# Fitting a minibinder to UPF0102 protein WA1_48345

A tryptophan projects from a helix of the target, the cyanobacterial UPF0102 protein WA1_48345, amid nonpolar side chains and near several arginines. A helical minibinder of 73 residues is modelled against this site. Nothing here is measured: the structures are computed, and each verdict on binding is a prediction drawn from them.

Target sequence: MANHPPSHYPRIGIAGEDLVVNWLETQGWTILHRRWRYRRGEVDIIAQFGEKGQDTGNQKKNPPSSLSSPLLAFVEVKTRSQGNWDAGGRGAITQQKQAKLWRTSLMFLAQYPEKANYSCRFDVAIVGYQQISQESYVVKNAQEARSRFLGNPYKLILYEYIPAAFDCPSS

Starting binder: MSVEERIEEVGKGFSEEEKESIKKQVKEISDFDSEEEQLEFIKDLRKALKPNGFNSRILAYINELLEQIYEEE

In silico complex, binder last:
């Protein structure tokens, strides 16, 4: 019997990215971009921790700008069915993929020069999913989500978030 | 000024350990691409950097290392 069309799988991966985006926001990150592309390379999530100035800045806006630089995270999201996840999430990213992410991040920094001196790192997020049967799953925290695909309910869980999973240029 | 001289000049801002790490990363990128893809990336990177100048010591150094690779063709 033929399975679902190929688009079925890309949608659950999008739900995995959504979970990671929502979780990062609860951790204080600002999401700058999703699925940022340069030619054949793609970064799933680009996020920033920390900001330079913001508030309308009443008077004291001439202090020394000695605050720490923001941090950029280029995040790869791996979404896998329950049971196929392994603890070697870092090892699942090939050298060729890492090189492609490296080039794509360089192009991002070249196109956003105000961010080119921020510290940066490559992060990996491992998301598991499982179809749930009859009762609605209650989302318990920001590391869990529900999604539907072709009428079937799924729960998604952020199993692991690996900061600095592989090398990135740093300022 | 030659590419080699520019590499030395920009590189003065880094420790030897930092320079070695950056050179290794640039080489690893170059090893995984075809010559056409390498030239494509070098051209695109310089085009993106030109309007804004070099705002980052790391980007400036990487650009010069990649330029050296292009010159060796």

Each step makes replacements in the binder and is compared with the best design so far, initially the starting one.

## The target's helix and nearby arginines

In what direction, if any, would D33→H + E40→Q + F41→W move binding? Binder D33, in a loop, forms a salt bridge with target R103. On helix 3, E40 pairs with target R39 and R40, while F41 rests against target Y38, R103, L106 and M107. Downward, the prediction says. The binder sits differently, and none of the new residues holds a steady contact. Lost charge pairing and a bulkier ring could both contribute.

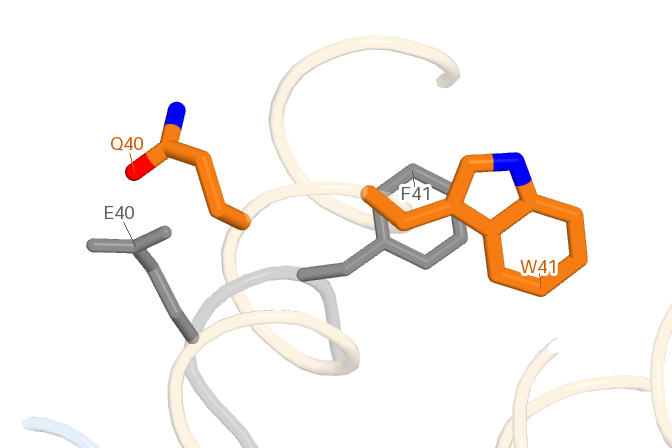
F41→W and E40→Q, with the old binder laid onto the new pose, old side chains gray and new ones orange; target residues, blue in these close-ups, are too distant to appear. Throughout, dashed lines are the polar contacts of just the one model drawn; the text counts only contacts that most of the models share.

Is the effect of F32→D on predicted affinity positive, negative, or null? F32, on binder helix 2, lies against target Q95, Q96 and A99. Strongly negative. Aspartate only grazes them, and the salt bridge to target R40 passes from binder E40 to E37. A short, charged side chain probably cannot cover this surface as the ring does.

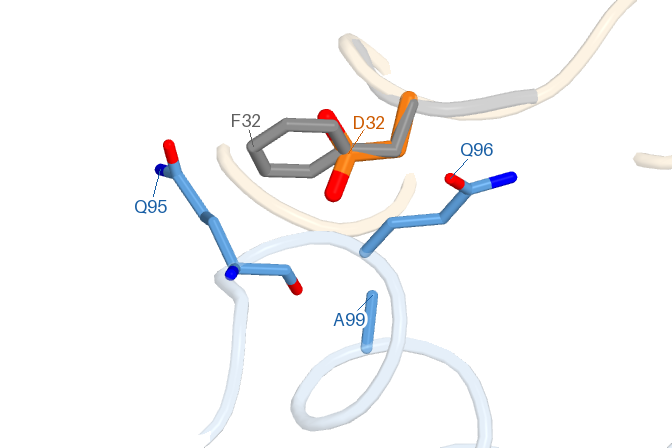
F32→D beside target Q95, Q96 and A99.

Is this binder improved by F32→M + L45→A + R57→V? Besides the F32 contacts, L45 on helix 3 meets target M107, and R57 on helix 4 brushes target N117. It appears not; predicted binding worsens greatly. No reliable placement emerges. Reduced nonpolar packing may be responsible, though no single replacement can be blamed.

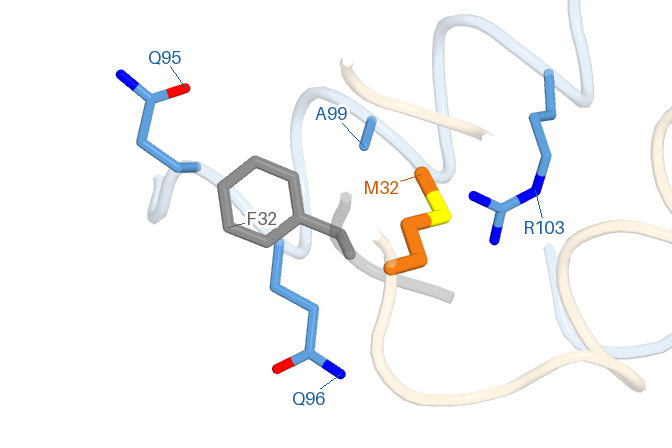
F32→M, laid onto the earlier design's pose, near target Q95, Q96, A99 and R103.

Which way, if any, would D44→P move binding? D44, on binder helix 3, packs against and hydrogen-bonds to target Y38, and pairs with target R39. Sharply downward in the model, which cannot place the binder with confidence. Proline removes the carboxylate and probably disrupts the helix too.

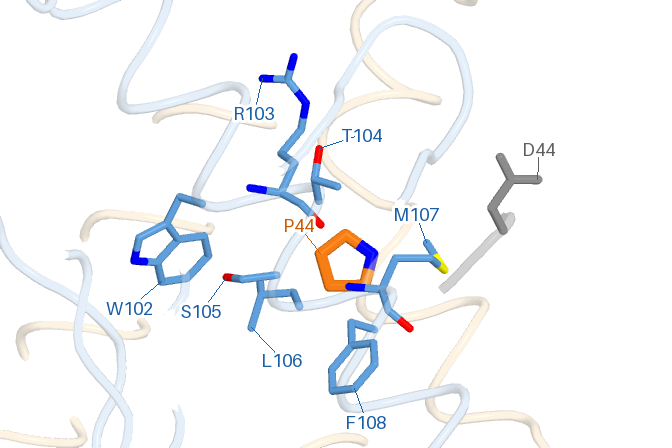
D44→P, laid onto the earlier design's pose, opposite target residues W102 through F108.

Is the effect of I29→E + F41→S + N55→Y positive, negative, or null? Binder I29, on helix 2, touches target W102, and F41 lies mid-interface. N55, in a loop, meets target P113 and makes a backbone hydrogen bond with target N117. The predicted effect is strongly negative. The binding position becomes uncertain, plausibly because two nonpolar contacts turn polar at once.

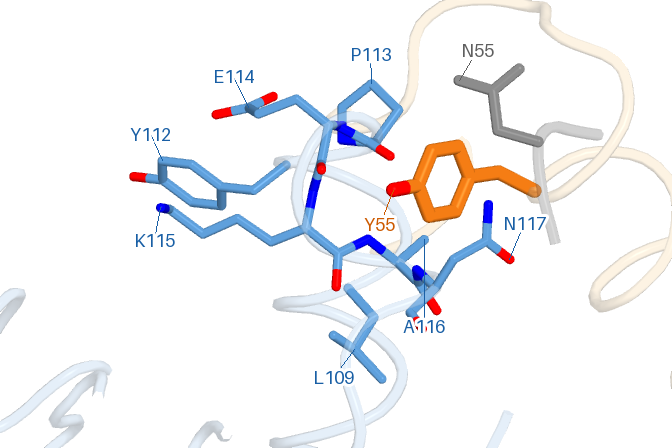
N55→Y, laid onto the earlier design's pose, near target L109, P113, A116 and N117.

Is the binder improved by E37→D? E37, on helix 3, just reaches target R40. It appears not; predicted binding hardly changes. Aspartate forms a salt bridge with R40, while binder N55 leaves target P113. An exposed ion pair may add little, since water competes for both charges.

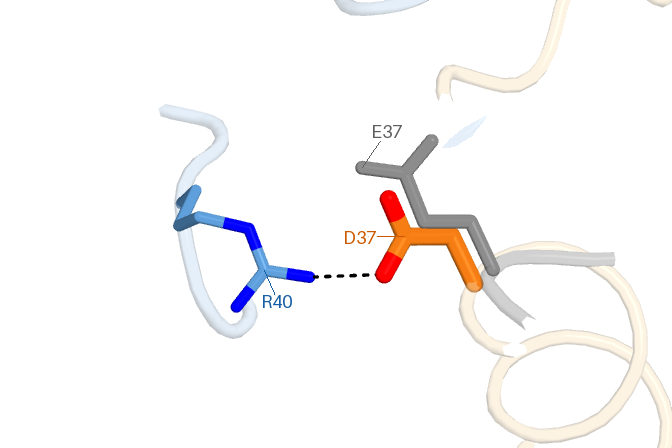
E37→D beside target R40.

## The binder's loop and flanking helices

In what direction would E40→W + N52→L + N55→L move binding? Binder E40 pairs with target R39 and R40, and both loop asparagines touch target P113. Far downward, by prediction. The tryptophan lies against target Y38 and R39 and L52 keeps P113, but L55 scarcely reaches target N117, and binder L49 loses target A110. Binder D33 and E37 gain polar contacts, which apparently cannot offset the lost E40 salt bridges and loop hydrogen bond.

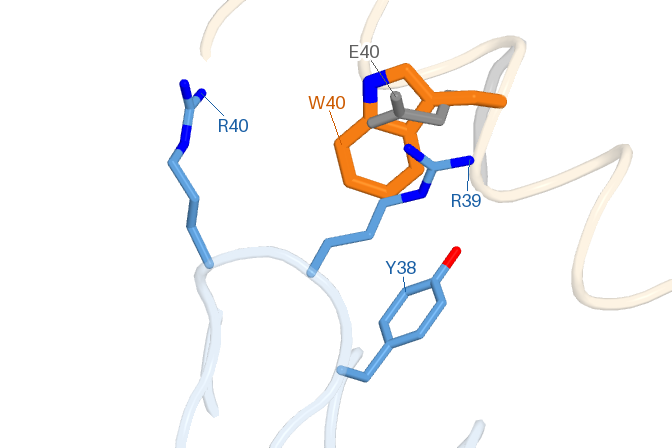
E40→W beside target Y38, R39 and R40.

Is the effect of L49→I + S56→L + L59→A positive, negative, or null? Binder L49 on helix 3 touches target A110, S56 in the loop touches target A116, and L59 on helix 4 touches target L109. Strongly negative, as modelled. L56 reaches target A110 and P113, but I49 and A59 only skim the surface. Binder E40 also loses target R40, and N55 loses P113. The reshaped patch probably fits less snugly.

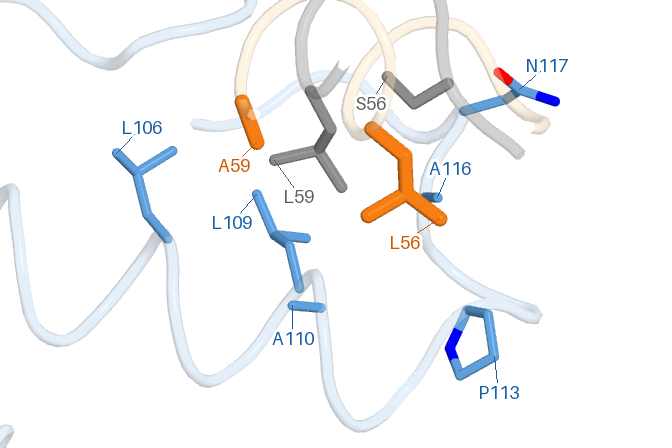
S56→L and L59→A near target L106, L109, A110, P113, A116 and N117.

Is the binder improved by V26→K? V26, on helix 2, lightly touches target W102. It appears not; predicted binding falls steeply. Lysine makes no lasting target contact. So small a lost contact hardly explains the drop, but a charge here may disturb the binder's own packing.

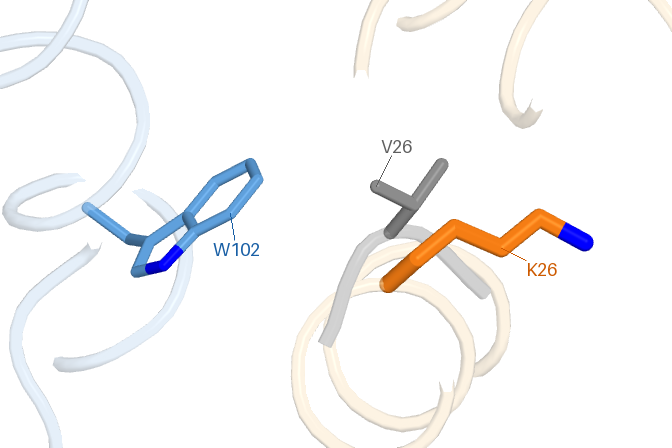
V26→K near target W102.

Which way would I29→V + E40→D + L45→Q move binding? These binder residues meet the target at W102, at R39 and R40, and at M107, respectively. Far downward, the model predicts, and it finds no dependable pose. Shorter side chains and a polar group beside M107 may loosen the fit together.

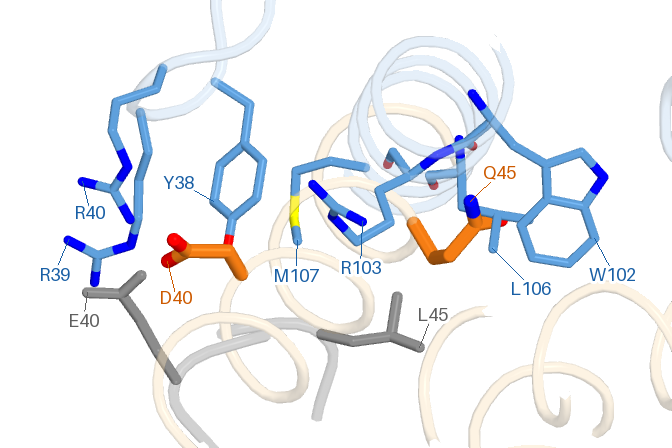
E40→D and L45→Q, laid onto the earlier design's pose, near target Y38, R39, R40 and M107.

## The rim and centre of the interface

Is the effect of D33→T + N52→R + I58→R positive, negative, or null? Binder D33 pairs with target R103, N52 touches target P113, and I58 on helix 4 touches target S170. Positive, by prediction, and all three replacements carry forward into the best design so far. T33 packs against R103 and hydrogen-bonds to it. R58 lies along target P169 and S170, hydrogen-bonding to the P169 backbone, while R52 has no steady partner. Binder L59 gains target L106, and N55 loses P113. Combining packing with hydrogen bonds may suit the rim, but the credit cannot be divided.

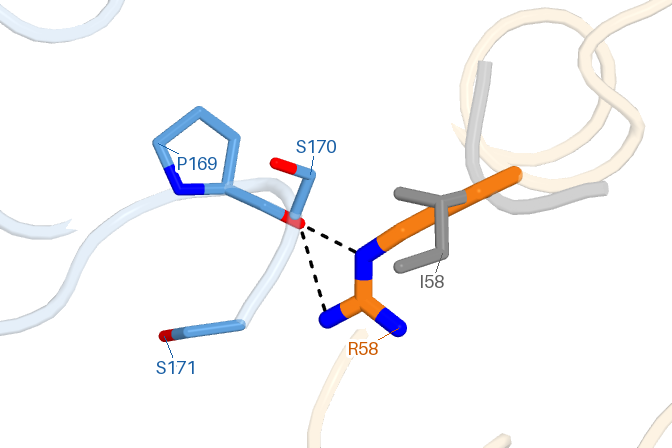
I58→R beside target P169, S170 and S171.

Is this design improved by F41→Y? The binder's phenylalanine still meets target Y38, R103, L106 and M107. It appears not; predicted binding is much weaker. Tyrosine keeps those neighbours and adds a hydrogen bond to the R103 backbone, while binder V26 loses target W102. The contacts do not explain so large a drop; burying the hydroxyl may cost more than its bond returns.

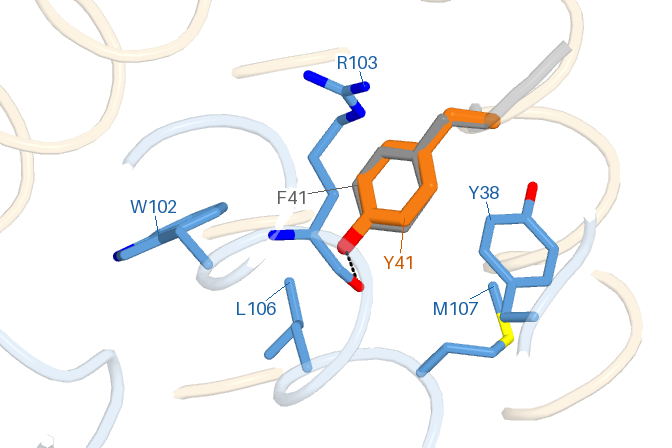
F41→Y among target Y38, W102, R103, L106 and M107.

In what direction would L59→T move binding? Binder L59 now touches target L106, L109 and A110. No direction; the prediction stays about level, and leucine is retained. Threonine keeps only L106, and binder V26 loses target W102. Binder L45 gains L106, which may compensate.

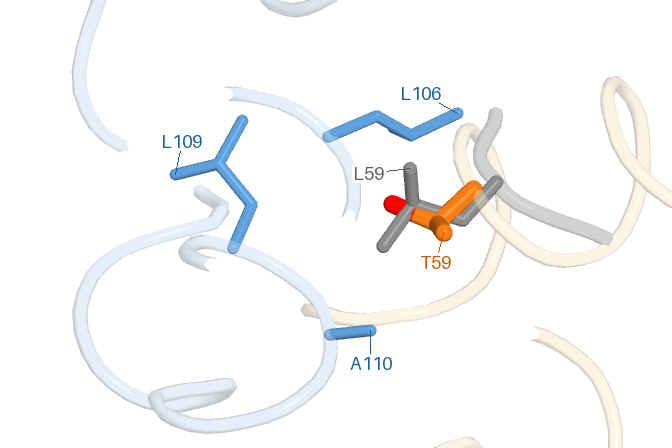
L59→T near target L106, L109 and A110.

Is the effect of F41→M positive, negative, or null? The binder's ring spans target Y38, R103, L106 and M107. Essentially null in the model, so phenylalanine stays. Methionine touches only R103, but binder L45 gains L106 and A48 gains target A110. A flexible, nonpolar side chain may let its neighbours settle in.

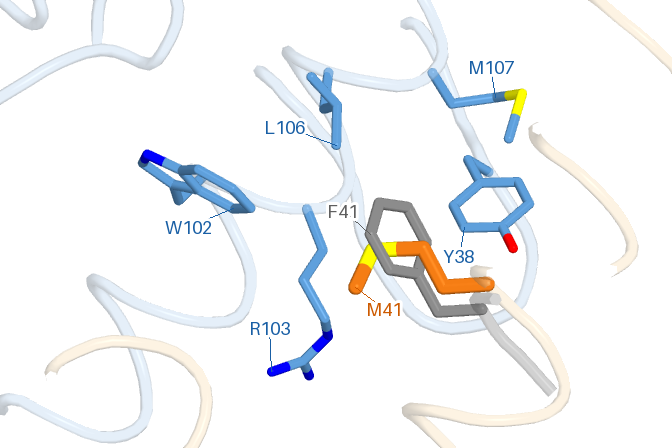
F41→M near target Y38, W102, R103, L106 and M107.

Is the binder improved by F32→M + L59→M + I62→L? F32 covers target Q95 and Q96, L59 meets target L106, L109 and A110, and I62 on helix 4 touches target W102 and L106. It appears not; predicted binding worsens greatly. The binder shifts, and M32 moves to target R103. M59 keeps its partners, but L62 loses W102, as does binder V26, and T33 loses its hydrogen bond. Despite small gains along helix 3, shape seems to matter even among nonpolar residues.

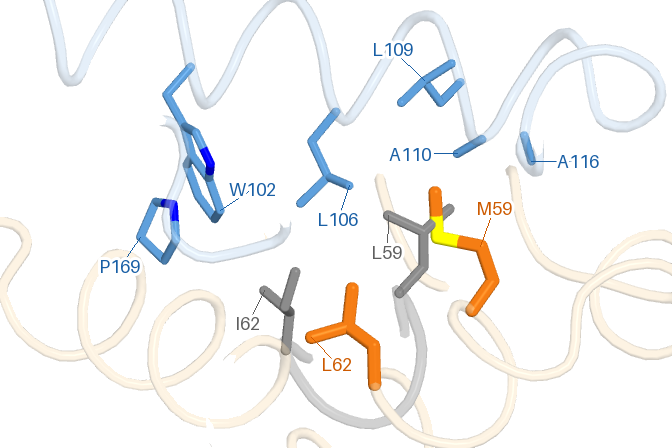
L59→M and I62→L near target W102, L106, L109, A110, A116 and P169.

## Binder helices 1 and 2

Which way, if any, would I7→A move binding? I7, on binder helix 1, has no steady target contact. Upward, by prediction, and this becomes the best design so far. Alanine also stays clear of the target, while binder S56 gains target A116 and V26 loses target W102. These contacts do not account for the gain, which may reflect repacking within the binder.

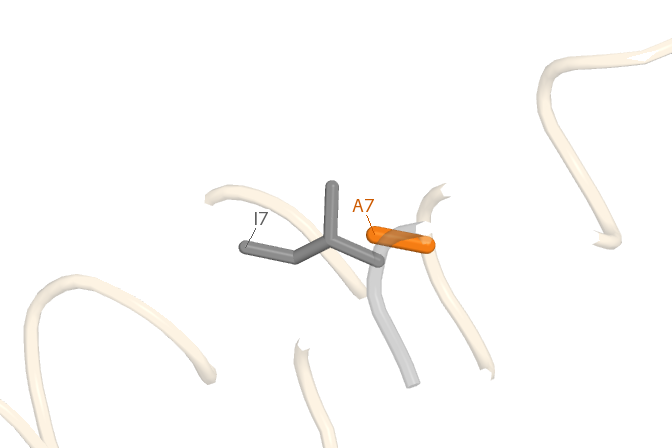
I7→A, with no target residue near enough to draw.

Is the effect of E28→S positive, negative, or null? E28, on binder helix 2, makes no lasting target contact. Negative, as modelled. Serine touches target W102, binder I29 trades target A99 for R103, and binder R52 reaches target Q111. The new contacts do not explain the decline; serine's weaker preference for helices might.

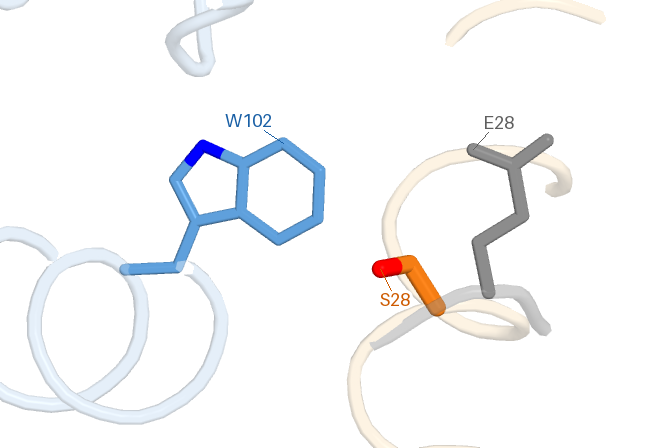
E28→S beside target W102.

## What the target wants

The best design overall carries I7→A + D33→T + N52→R + I58→R. It has a confidently modelled interface and is predicted to bind better than the start.

Final binder: MSVEERAEEVGKGFSEEEKESIKKQVKEISDFTSEEEQLEFIKDLRKALKPRGFNSRRLAYINELLEQIYEEE

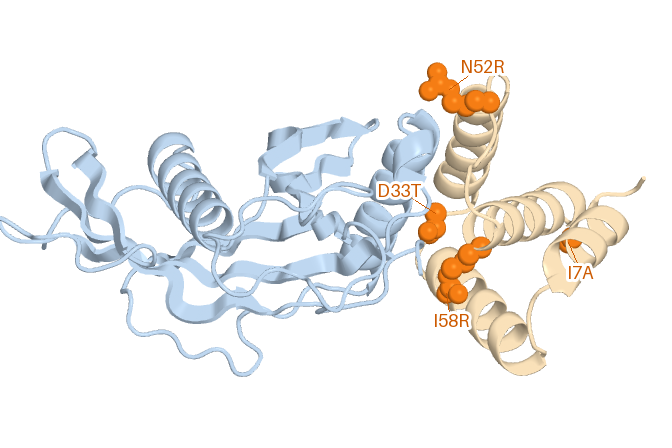
The final complex, with the target pale blue, the binder pale orange and side chains that differ from the start as orange spheres.

The predictions favor a closely fitted nonpolar centre. Binder I29 and I62 flank target W102, aided by a hydrogen bond from Q25, and F32 covers target Q95 and Q96. Binder F41, L45, L49, F54 and L59 cover the target helix from R103 to A110. Position 41 accepts phenylalanine or methionine, and position 59 tolerates threonine.

Around that centre, they favor acidic binder residues at 40 and 44, facing target Y38, R39 and R40. The modelled rim also has binder T33 and E37 on target R103, N55 on target N117, and R58 on the backbone of target P169, though these contributions are not individually established. Away from the interface, alanine is preferred to isoleucine at binder position 7.

In the binder, the predictions argue against lysine at 26, serine at 28, aspartate at 32, tyrosine at 41 and proline at 44. An added contact or hydrogen bond does not by itself bring better predicted binding.